A binder for this site on cytochrome c-554 from Litoreibacter faces two kinds of chemistry. Glycines in the target's helices leave shallow patches with little side chain to grip, while the charged and polar groups around them must be compensated for any water they lose.

Target sequence: MKLTRVLATAGLAAGLISTMAFADGHNLPAEVKARNGLMANYSLYLGILGDMAKGEREYNEDLALTAAKNLAAFAATDQSLLWPEGTDTMSIDGTRALPKIWEDRADFDAKADDLDKAASAMAQVTDIDLEAIQVSMKDLGGACSACHKPYREPE

Starting minibinder, 68 residues: MEYFIFHPKSPKELLEIYEKALEENPELAEKIAKNFEDMEGYFYGIYDDPDEAEKEYEEMKKKFLELQ

Computed backbone of the complex, before any changes:
Amino acid sequence: MKLTRVLATAGLAAGLISTMAFADGHNLPAEVKARNGLMANYSLYLGILGDMAKGEREYNEDLALTAAKNLAAFAATDQSLLWPEGTDTMSIDGTRALPKIWEDRADFDAKADDLDKAASAMAQVTDIDLEAIQVSMKDLGGACSACHKPYREPE
Amino acid sequence: MEYFIFHPKSPKELLEIYEKALEENPELAEKIAKNFEDMEGYFYGIYDDPDEAEKEYEEMKKKFLELQ
Repeated sequence: MKLTRVLATAGLAAGLISTMAFADGHNLPAEVKARNGLMANYSLYLGILGDMAKGEREYNEDLALTAAKNLAAFAATDQSLLWPEGTDTMSIDGTRALPKIWEDRADFDAKADDLDKAASAMAQVTDIDLEAIQVSMKDLGGACSACHKPYREPE
Repeated sequence: MEYFIFHPKSPKELLEIYEKALEENPELAEKIAKNFEDMEGYFYGIYDDPDEAEKEYEEMKKKFLELQ
């Protein structure tokens, strides 16, 4: 009951571990699911605000306040747990996160902070009217663009 | 004129409004020209496809600068 079992187990375990991981080929790491969900929330609330800004949704103060508040709450998320190495487009399916994120991590974090600042500023507007939404969209959209251009895989 | 930013749905629409204003409403044309270069973030935020927004904005910005 010795080295022979260990060697065979080690070889099979390495192969079996890899095979078992591949058997769940549609499952995403929890961190990838979580950040995809974070981006989905950004898209929902920014979309509500953007539709009002371009006149495709009737302005509604309560809806605007709710969207701004929720966007700010999600943008304030401490993302330190959401971006583990090995979850980029070259390593897994189901993400648009480019490897460049981990090459320039400090810059990536600064751009996420810019979104947090823009969303926080909007949520602090006392009377969020249509003009305030339109002005805020400049900074919100700019923060999205500044991060997506270097760090998100294009279509 | 309005006391808030116009409700353009695209950079192309903003440029069309600007071109018309150059002949018909110089005060409006001046207001649009003052704000045109600050509108990239706005369009990026309101487009369903941000890559399309950037491409269209840069194309219209080039045409806008030719009118200056």

All structures here are generated by a model, and the binding effects are predicted from them rather than measured.

The first design makes the replacement H7Y, at a binder loop histidine that hydrogen-bonds to target Gln134. Set against the starting sequence, the variant is predicted to be a stronger binder, and it becomes the parent sequence. Tyr7 packs against that glutamine, and binder Lys9 and Pro50 gain contacts with target Lys54 and His148, although binder Glu54 leaves target Lys149. The benefit may lie in this wider adjustment.

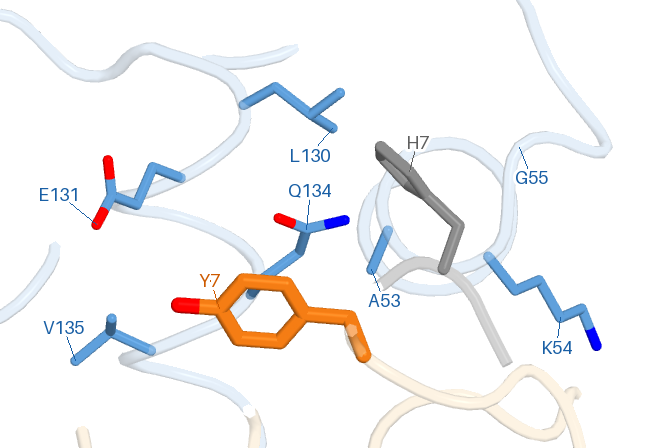
H7Y near target Gln134 and Val135, with the old side chain gray, the new one orange and target residues blue. Here and below, any dashes link polar atoms that lie close in one sampled model; the text counts only contacts that most of the models share.

G41A/Y44F alters binder Gly41, which grazes target Gly141 and its neighbors, and binder Tyr44, which lies against target Gly141, Cys144 and Ser145 and hydrogen-bonds to His148. The predicted consequence for complex formation is a loss. No reliable pose emerges, so crowding by the added methyl and removal of the hydroxyl remain only possible causes.

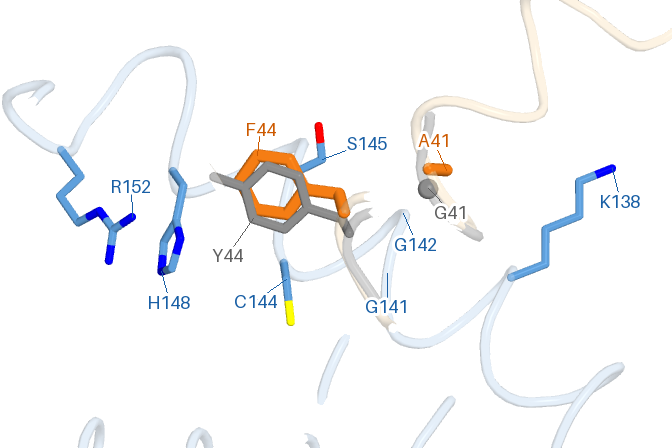
G41A/Y44F near target Gly141, Gly142 and His148.

In Y3V/I46A, the original Tyr3 only brushes target Lys138, whereas binder Ile46 rests on target Gly50, Lys54 and Met137. The pair is predicted to weaken binding. Val3 has no steady partner; Ala46 keeps the backbone hydrogen bond to target Lys54 but no longer reaches Met137. Lost hydrophobic packing is a plausible cost.

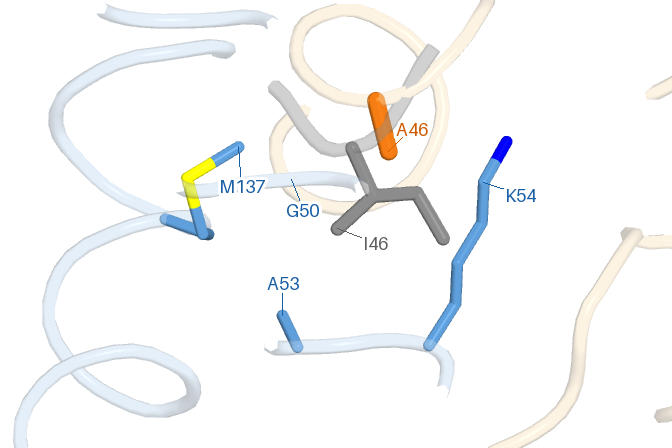
I46A beside target Gly50, Lys54 and Met137.

Y44F/D51P removes the hydroxyl that bonds to target His148, along with binder Asp51, which forms salt bridges with target Arg96 and Arg152. Once both replacements are introduced, the modelled interaction weakens greatly. The binder cannot be placed with confidence; losing the salt bridges may explain much of the decline.

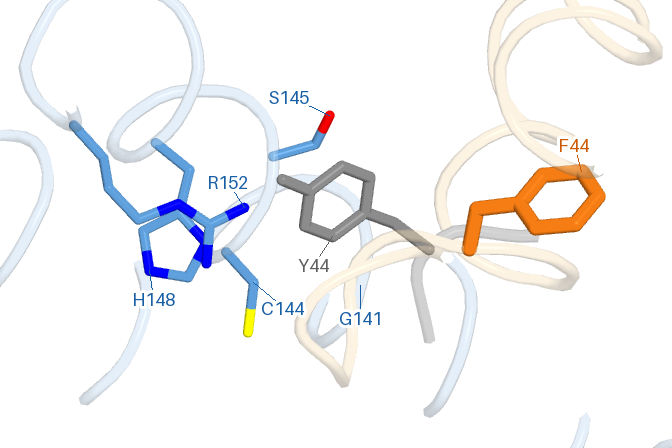
Y44F beside target Cys144, Ser145 and His148.

D48I replaces a binder loop aspartate lying near the like charge of target Asp51. The expected outcome for binding is essentially no change, and the parent sequence is kept. Ile48 contacts target Gly47, but binder Tyr44 loses its packing on target His148, perhaps offsetting any relief from repulsion.

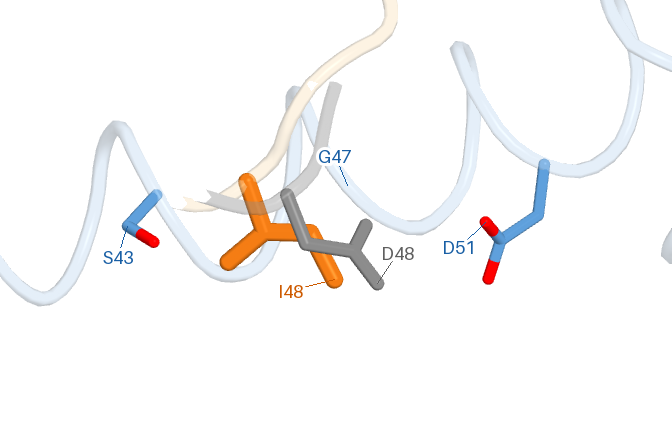
D48I near target Ser43, Gly47 and Asp51.

M1Q/Y7F changes binder residues that touch target Val135 and Gln134, respectively. Relative to the parent sequence, the computed interaction is neither clearly stronger nor weaker, and the pair is not retained. Gln1 makes no steady contact, while Phe7 still meets target Gln134, suggesting that the methionine and the tyrosine hydroxyl are dispensable.

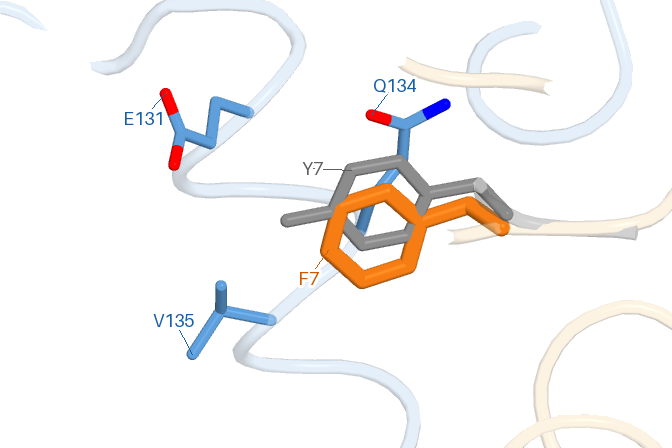
Y7F near target Glu131, Gln134 and Val135.

G45Y/E58Y replaces binder Gly45, in slight contact with target Leu46, Gly50, Met137 and Gly141, and binder Glu58, salt-bridged to target Lys149. This variant is predicted to be a far weaker binder than the parent sequence. It has no dependable pose. A ring probably cannot fit where the glycine sits, and a charge pair is sacrificed too.

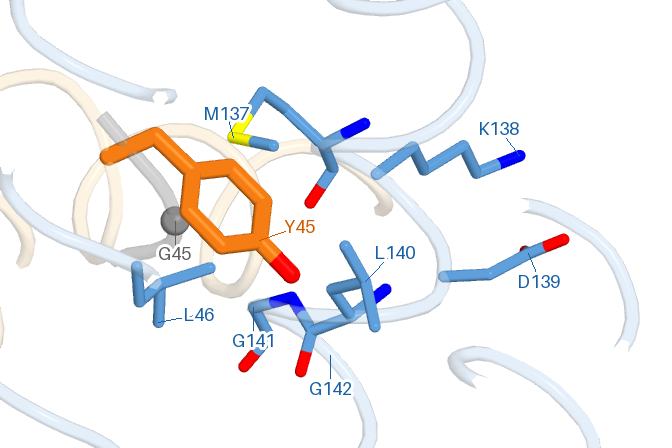
G45Y laid onto the earlier design's pose, near target Leu46, Met137 and Gly141.

I5Y/Y42W changes binder Ile5, which has no steady target contact, and binder Tyr42, which leans on target Gln134 and Met137. The predicted consequence is a gain in binding, and this design becomes the parent sequence. Trp42 keeps those partners and adds target Ala53, while Tyr5 remains unengaged. The larger ring is the likelier cause, though it is not tested alone.

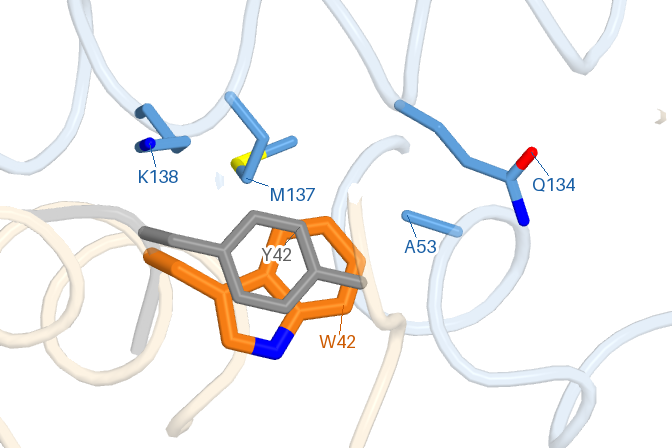
Y42W beside target Ala53, Gln134 and Met137.

G41S/I46Y enlarges both the binder glycine near target Gly141 and the isoleucine resting on target Gly50, Lys54 and Met137. These replacements sharply weaken predicted binding. No trustworthy pose results; either side chain might hold the binder's second helix too far from the target.

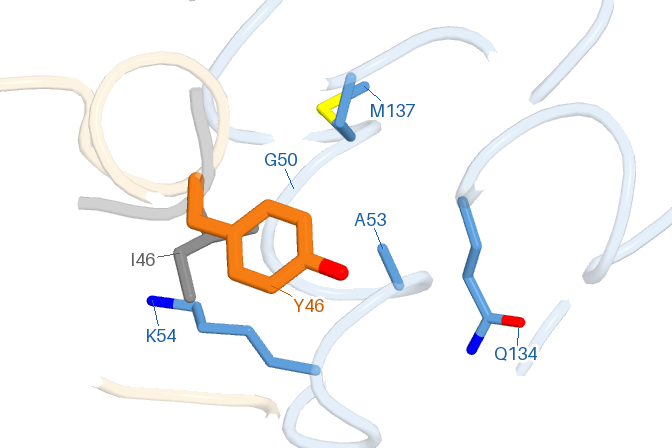
I46Y beside target Gly50, Lys54 and Met137.

D51Q neutralizes the binder aspartate that pairs with target Arg96 and Arg152 but also lies against target Glu155. Once it is introduced, the modelled interaction weakens greatly, leaving no reliable pose. This single replacement suggests that attraction to the arginines outweighs repulsion from the glutamate.

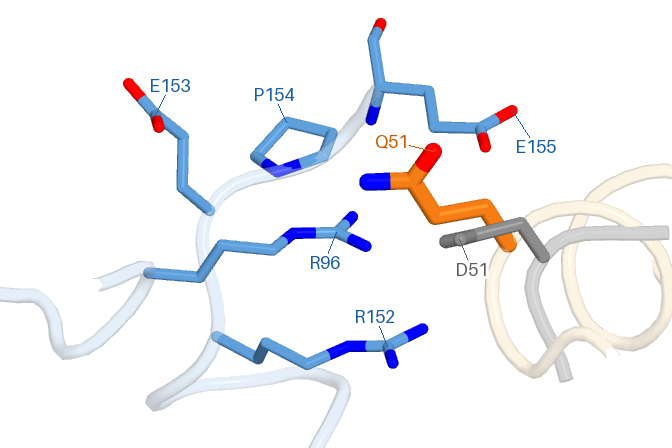
D51Q laid onto the earlier design's pose, near target Arg96, Arg152 and Glu155.

Y5D/K12E changes two binder residues without steady target contacts. The expected outcome for binding is a steep decline. Neither new residue engages the target, so their contacts do not explain it. Binder Trp42, however, loses target Ala53, Gln134 and Met137; the added negative charge may disturb the binder's fold or placement.

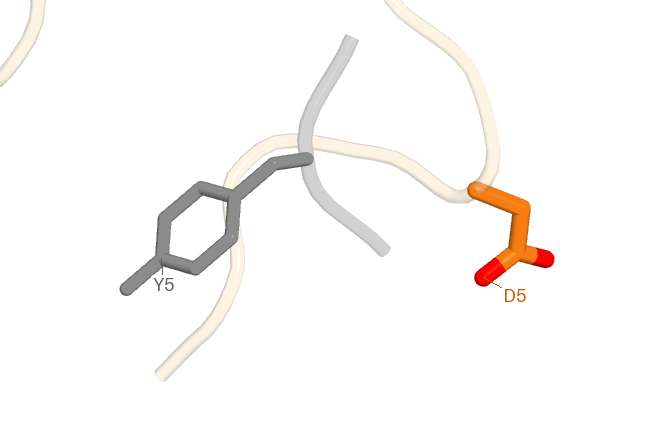
Y5D, with the old binder laid onto the new pose and no target residue close enough to draw.

Y44K/D48Y replaces the binder ring covering target Gly141, Cys144, Ser145 and His148, and the aspartate near target Asp51. Relative to the parent sequence, the computed interaction is weaker. Tyr48 gains target Ser43 and Gly47. Binder Lys44 hydrogen-bonds to target Ser145 but approaches target Lys149, whose salt bridge to binder Glu58 disappears. Repulsion and reduced packing probably outweigh the gains.

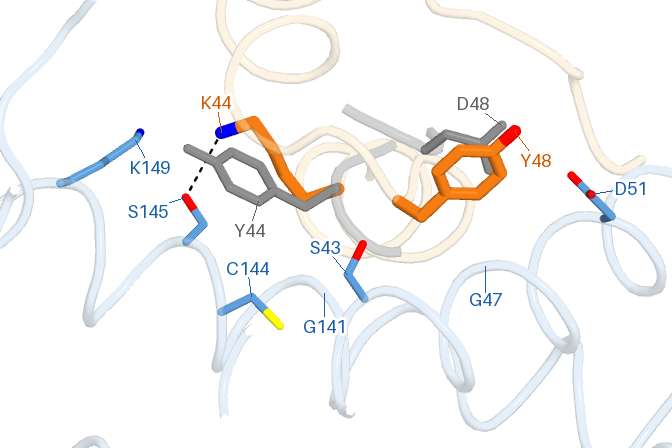
Y44K/D48Y near target Ser43, Gly47, Ser145 and Lys149.

D48G/P50Y replaces that same aspartate and binder Pro50, which touches target His148. Set against the parent sequence, the variant is predicted to bind more strongly, and both replacements are carried forward. Gly48 makes a backbone hydrogen bond to target Ser43. Binder Tyr50 spreads across target Cys144, Ser145, His148 and Arg152, while binder Tyr44 gives up the cysteine. Loop flexibility, charge relief and broader packing could each contribute.

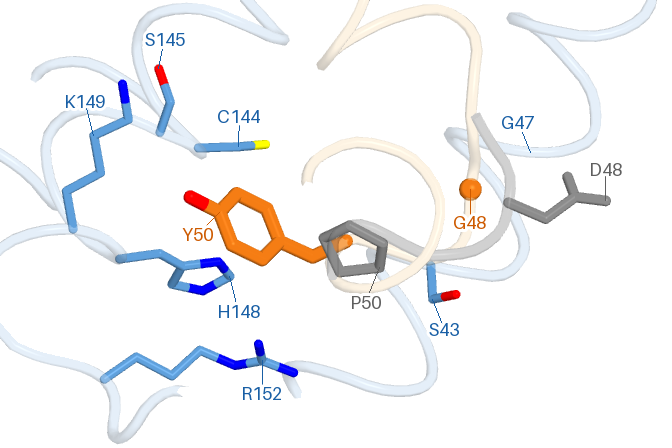
D48G/P50Y near target Ser43, Cys144, His148 and Arg152.

W42D/G48W replaces the binder tryptophan on target Ala53, Gln134 and Met137, and the glycine bonded to target Ser43. The predicted consequence for complex formation is a large loss. The pose is uncertain, but a carboxylate should suit the tryptophan's largely nonpolar patch poorly, and the loop may also resist added bulk.

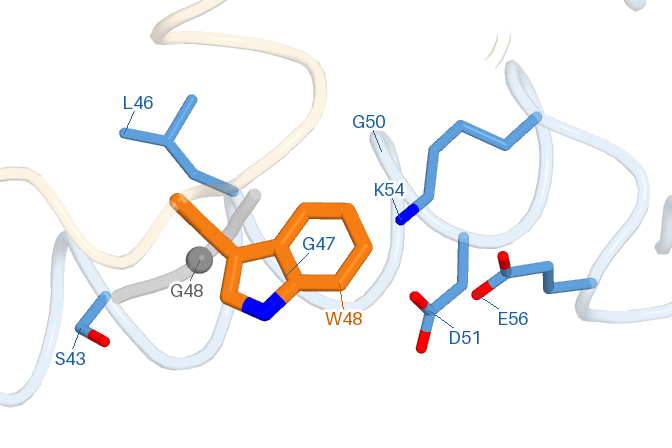
G48W near target Ser43, Gly47 and Asp51.

Y7L/E58W changes the binder's partners for target Gln134 and Lys149. Together they weaken predicted binding. Leu7 still touches the glutamine, but Trp58 finds no steady contact in place of the salt bridge. Binder Glu40 also loses its hydrogen bond to target Ser145, and binder Tyr50 leaves target Arg152. The missing charge pair is a likely contributor.

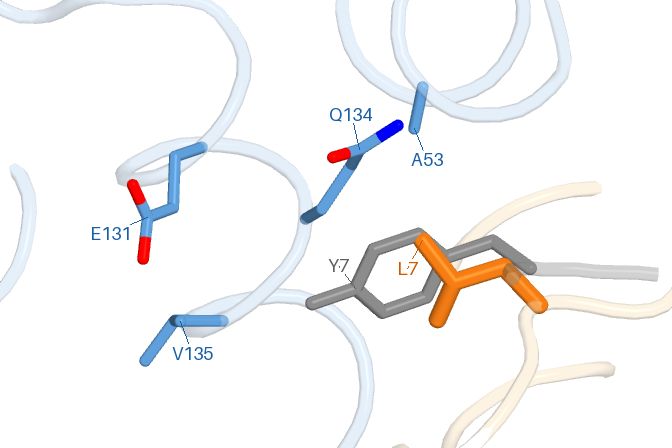
Y7L near target Glu131, Gln134 and Val135.

Y7K/Y50P removes the binder rings lying on target Gln134 and on the patch around target His148. Once both are replaced, the modelled interaction persists about unaltered, and the parent sequence stays. Lys7 has no steady partner, while Pro50 retains target His148 and Arg152. Other contacts may compensate, including binder Tyr44 returning to target Cys144, so neither removed ring appears essential.

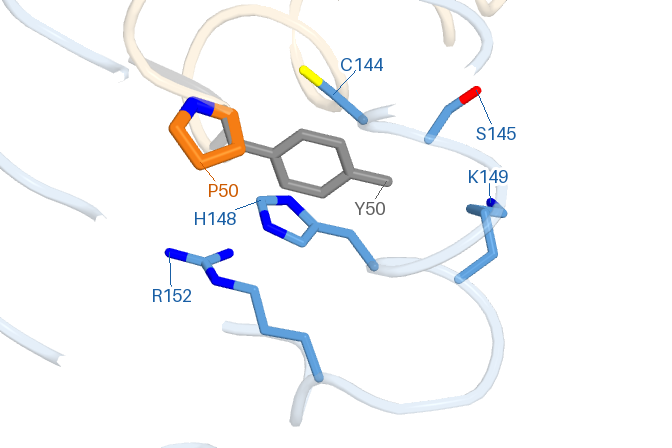
Y50P beside target Cys144, His148 and Arg152.

G48P/Y50E changes the binder glycine bonded to target Ser43 and the tyrosine spanning target Cys144, Ser145, His148 and Arg152. The expected outcome for binding is a large decline. Glu50 gains a hydrogen bond to target His148 and a salt bridge to Arg152, but covers less surface. Binder Pro48 loses the backbone hydrogen bond, possibly because proline restricts the loop and lacks an amide hydrogen.

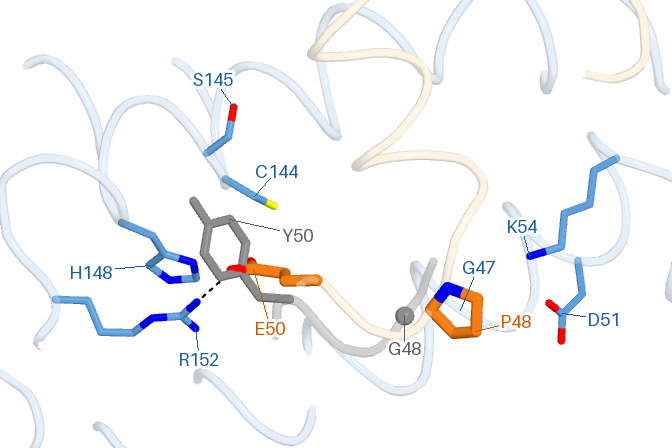
G48P/Y50E near target Gly47, His148 and Arg152.

Y44L replaces a binder ring that now rests on target Gly141 and Ser145. Relative to the parent sequence, it makes the computed interaction weaker. Leu44 keeps both partners, yet binder Glu40, Tyr50 and Glu58 lose their respective interactions with target Ser145, Arg152 and Lys149. The tyrosine may help position its neighbors.

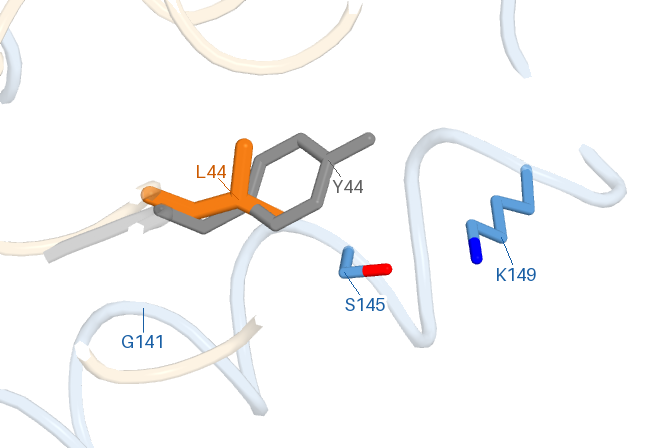
Y44L beside target Gly141, Ser145 and Lys149.

Y44R puts a positive side chain in place of the same ring on target Gly141 and Ser145. The variant is predicted to be a weaker binder than the parent sequence. Arg44 preserves those contacts but sits near target Lys149, which loses binder Glu58, and binder Tyr50 again leaves target Arg152. Since leucine causes similar losses, repulsion is probably only part of the reason.

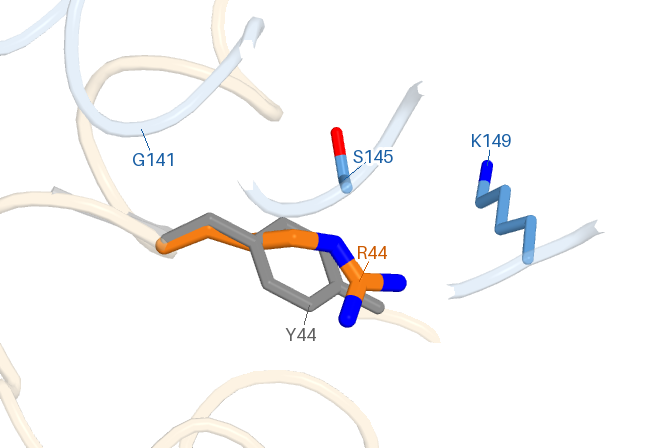
Y44R beside target Gly141, Ser145 and Lys149.

The best design overall carries I5Y/H7Y/Y42W/D48G/P50Y. Its interface is confidently modelled, and it is predicted to bind far more strongly than the starting sequence.

Final sequence: MEYFYFYPKSPKELLEIYEKALEENPELAEKIAKNFEDMEGWFYGIYGDYDEAEKEYEEMKKKFLELQ

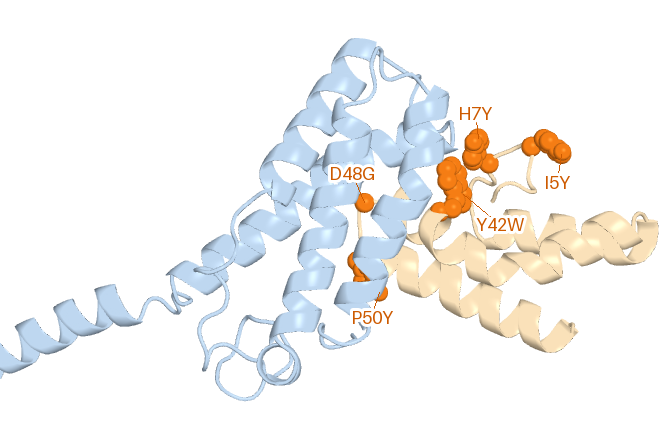
The whole final complex, with the target pale blue, the binder pale orange and side chains that differ from the start as orange spheres.

Against this target, the predictions favor a closely seated second helix. Binder Trp42 and Ile46 supply nonpolar bulk around target Met137, binder Tyr44 lays a ring over target Gly141 and Ser145, and binder positions 41 and 45 appear best left as glycine. They also favor acidic partners for the target's basic residues: binder Asp51 for target Arg96 and Arg152, and binder Glu40 and Glu58 for target Lys149. Glycine at binder position 48 allows a backbone bond to target Ser43, while aromatic rings at binder positions 7 and 50 fit well but seem replaceable.

The predictions disfavor neutralizing binder Asp51 or exchanging Tyr44 for leucine or a positive residue. Less certainly, because the evidence comes from paired replacements, they argue against resizing Ile46, removing the charge at 58, placing proline at 48, and introducing acids at 42 or at the noncontacting positions 5 and 12.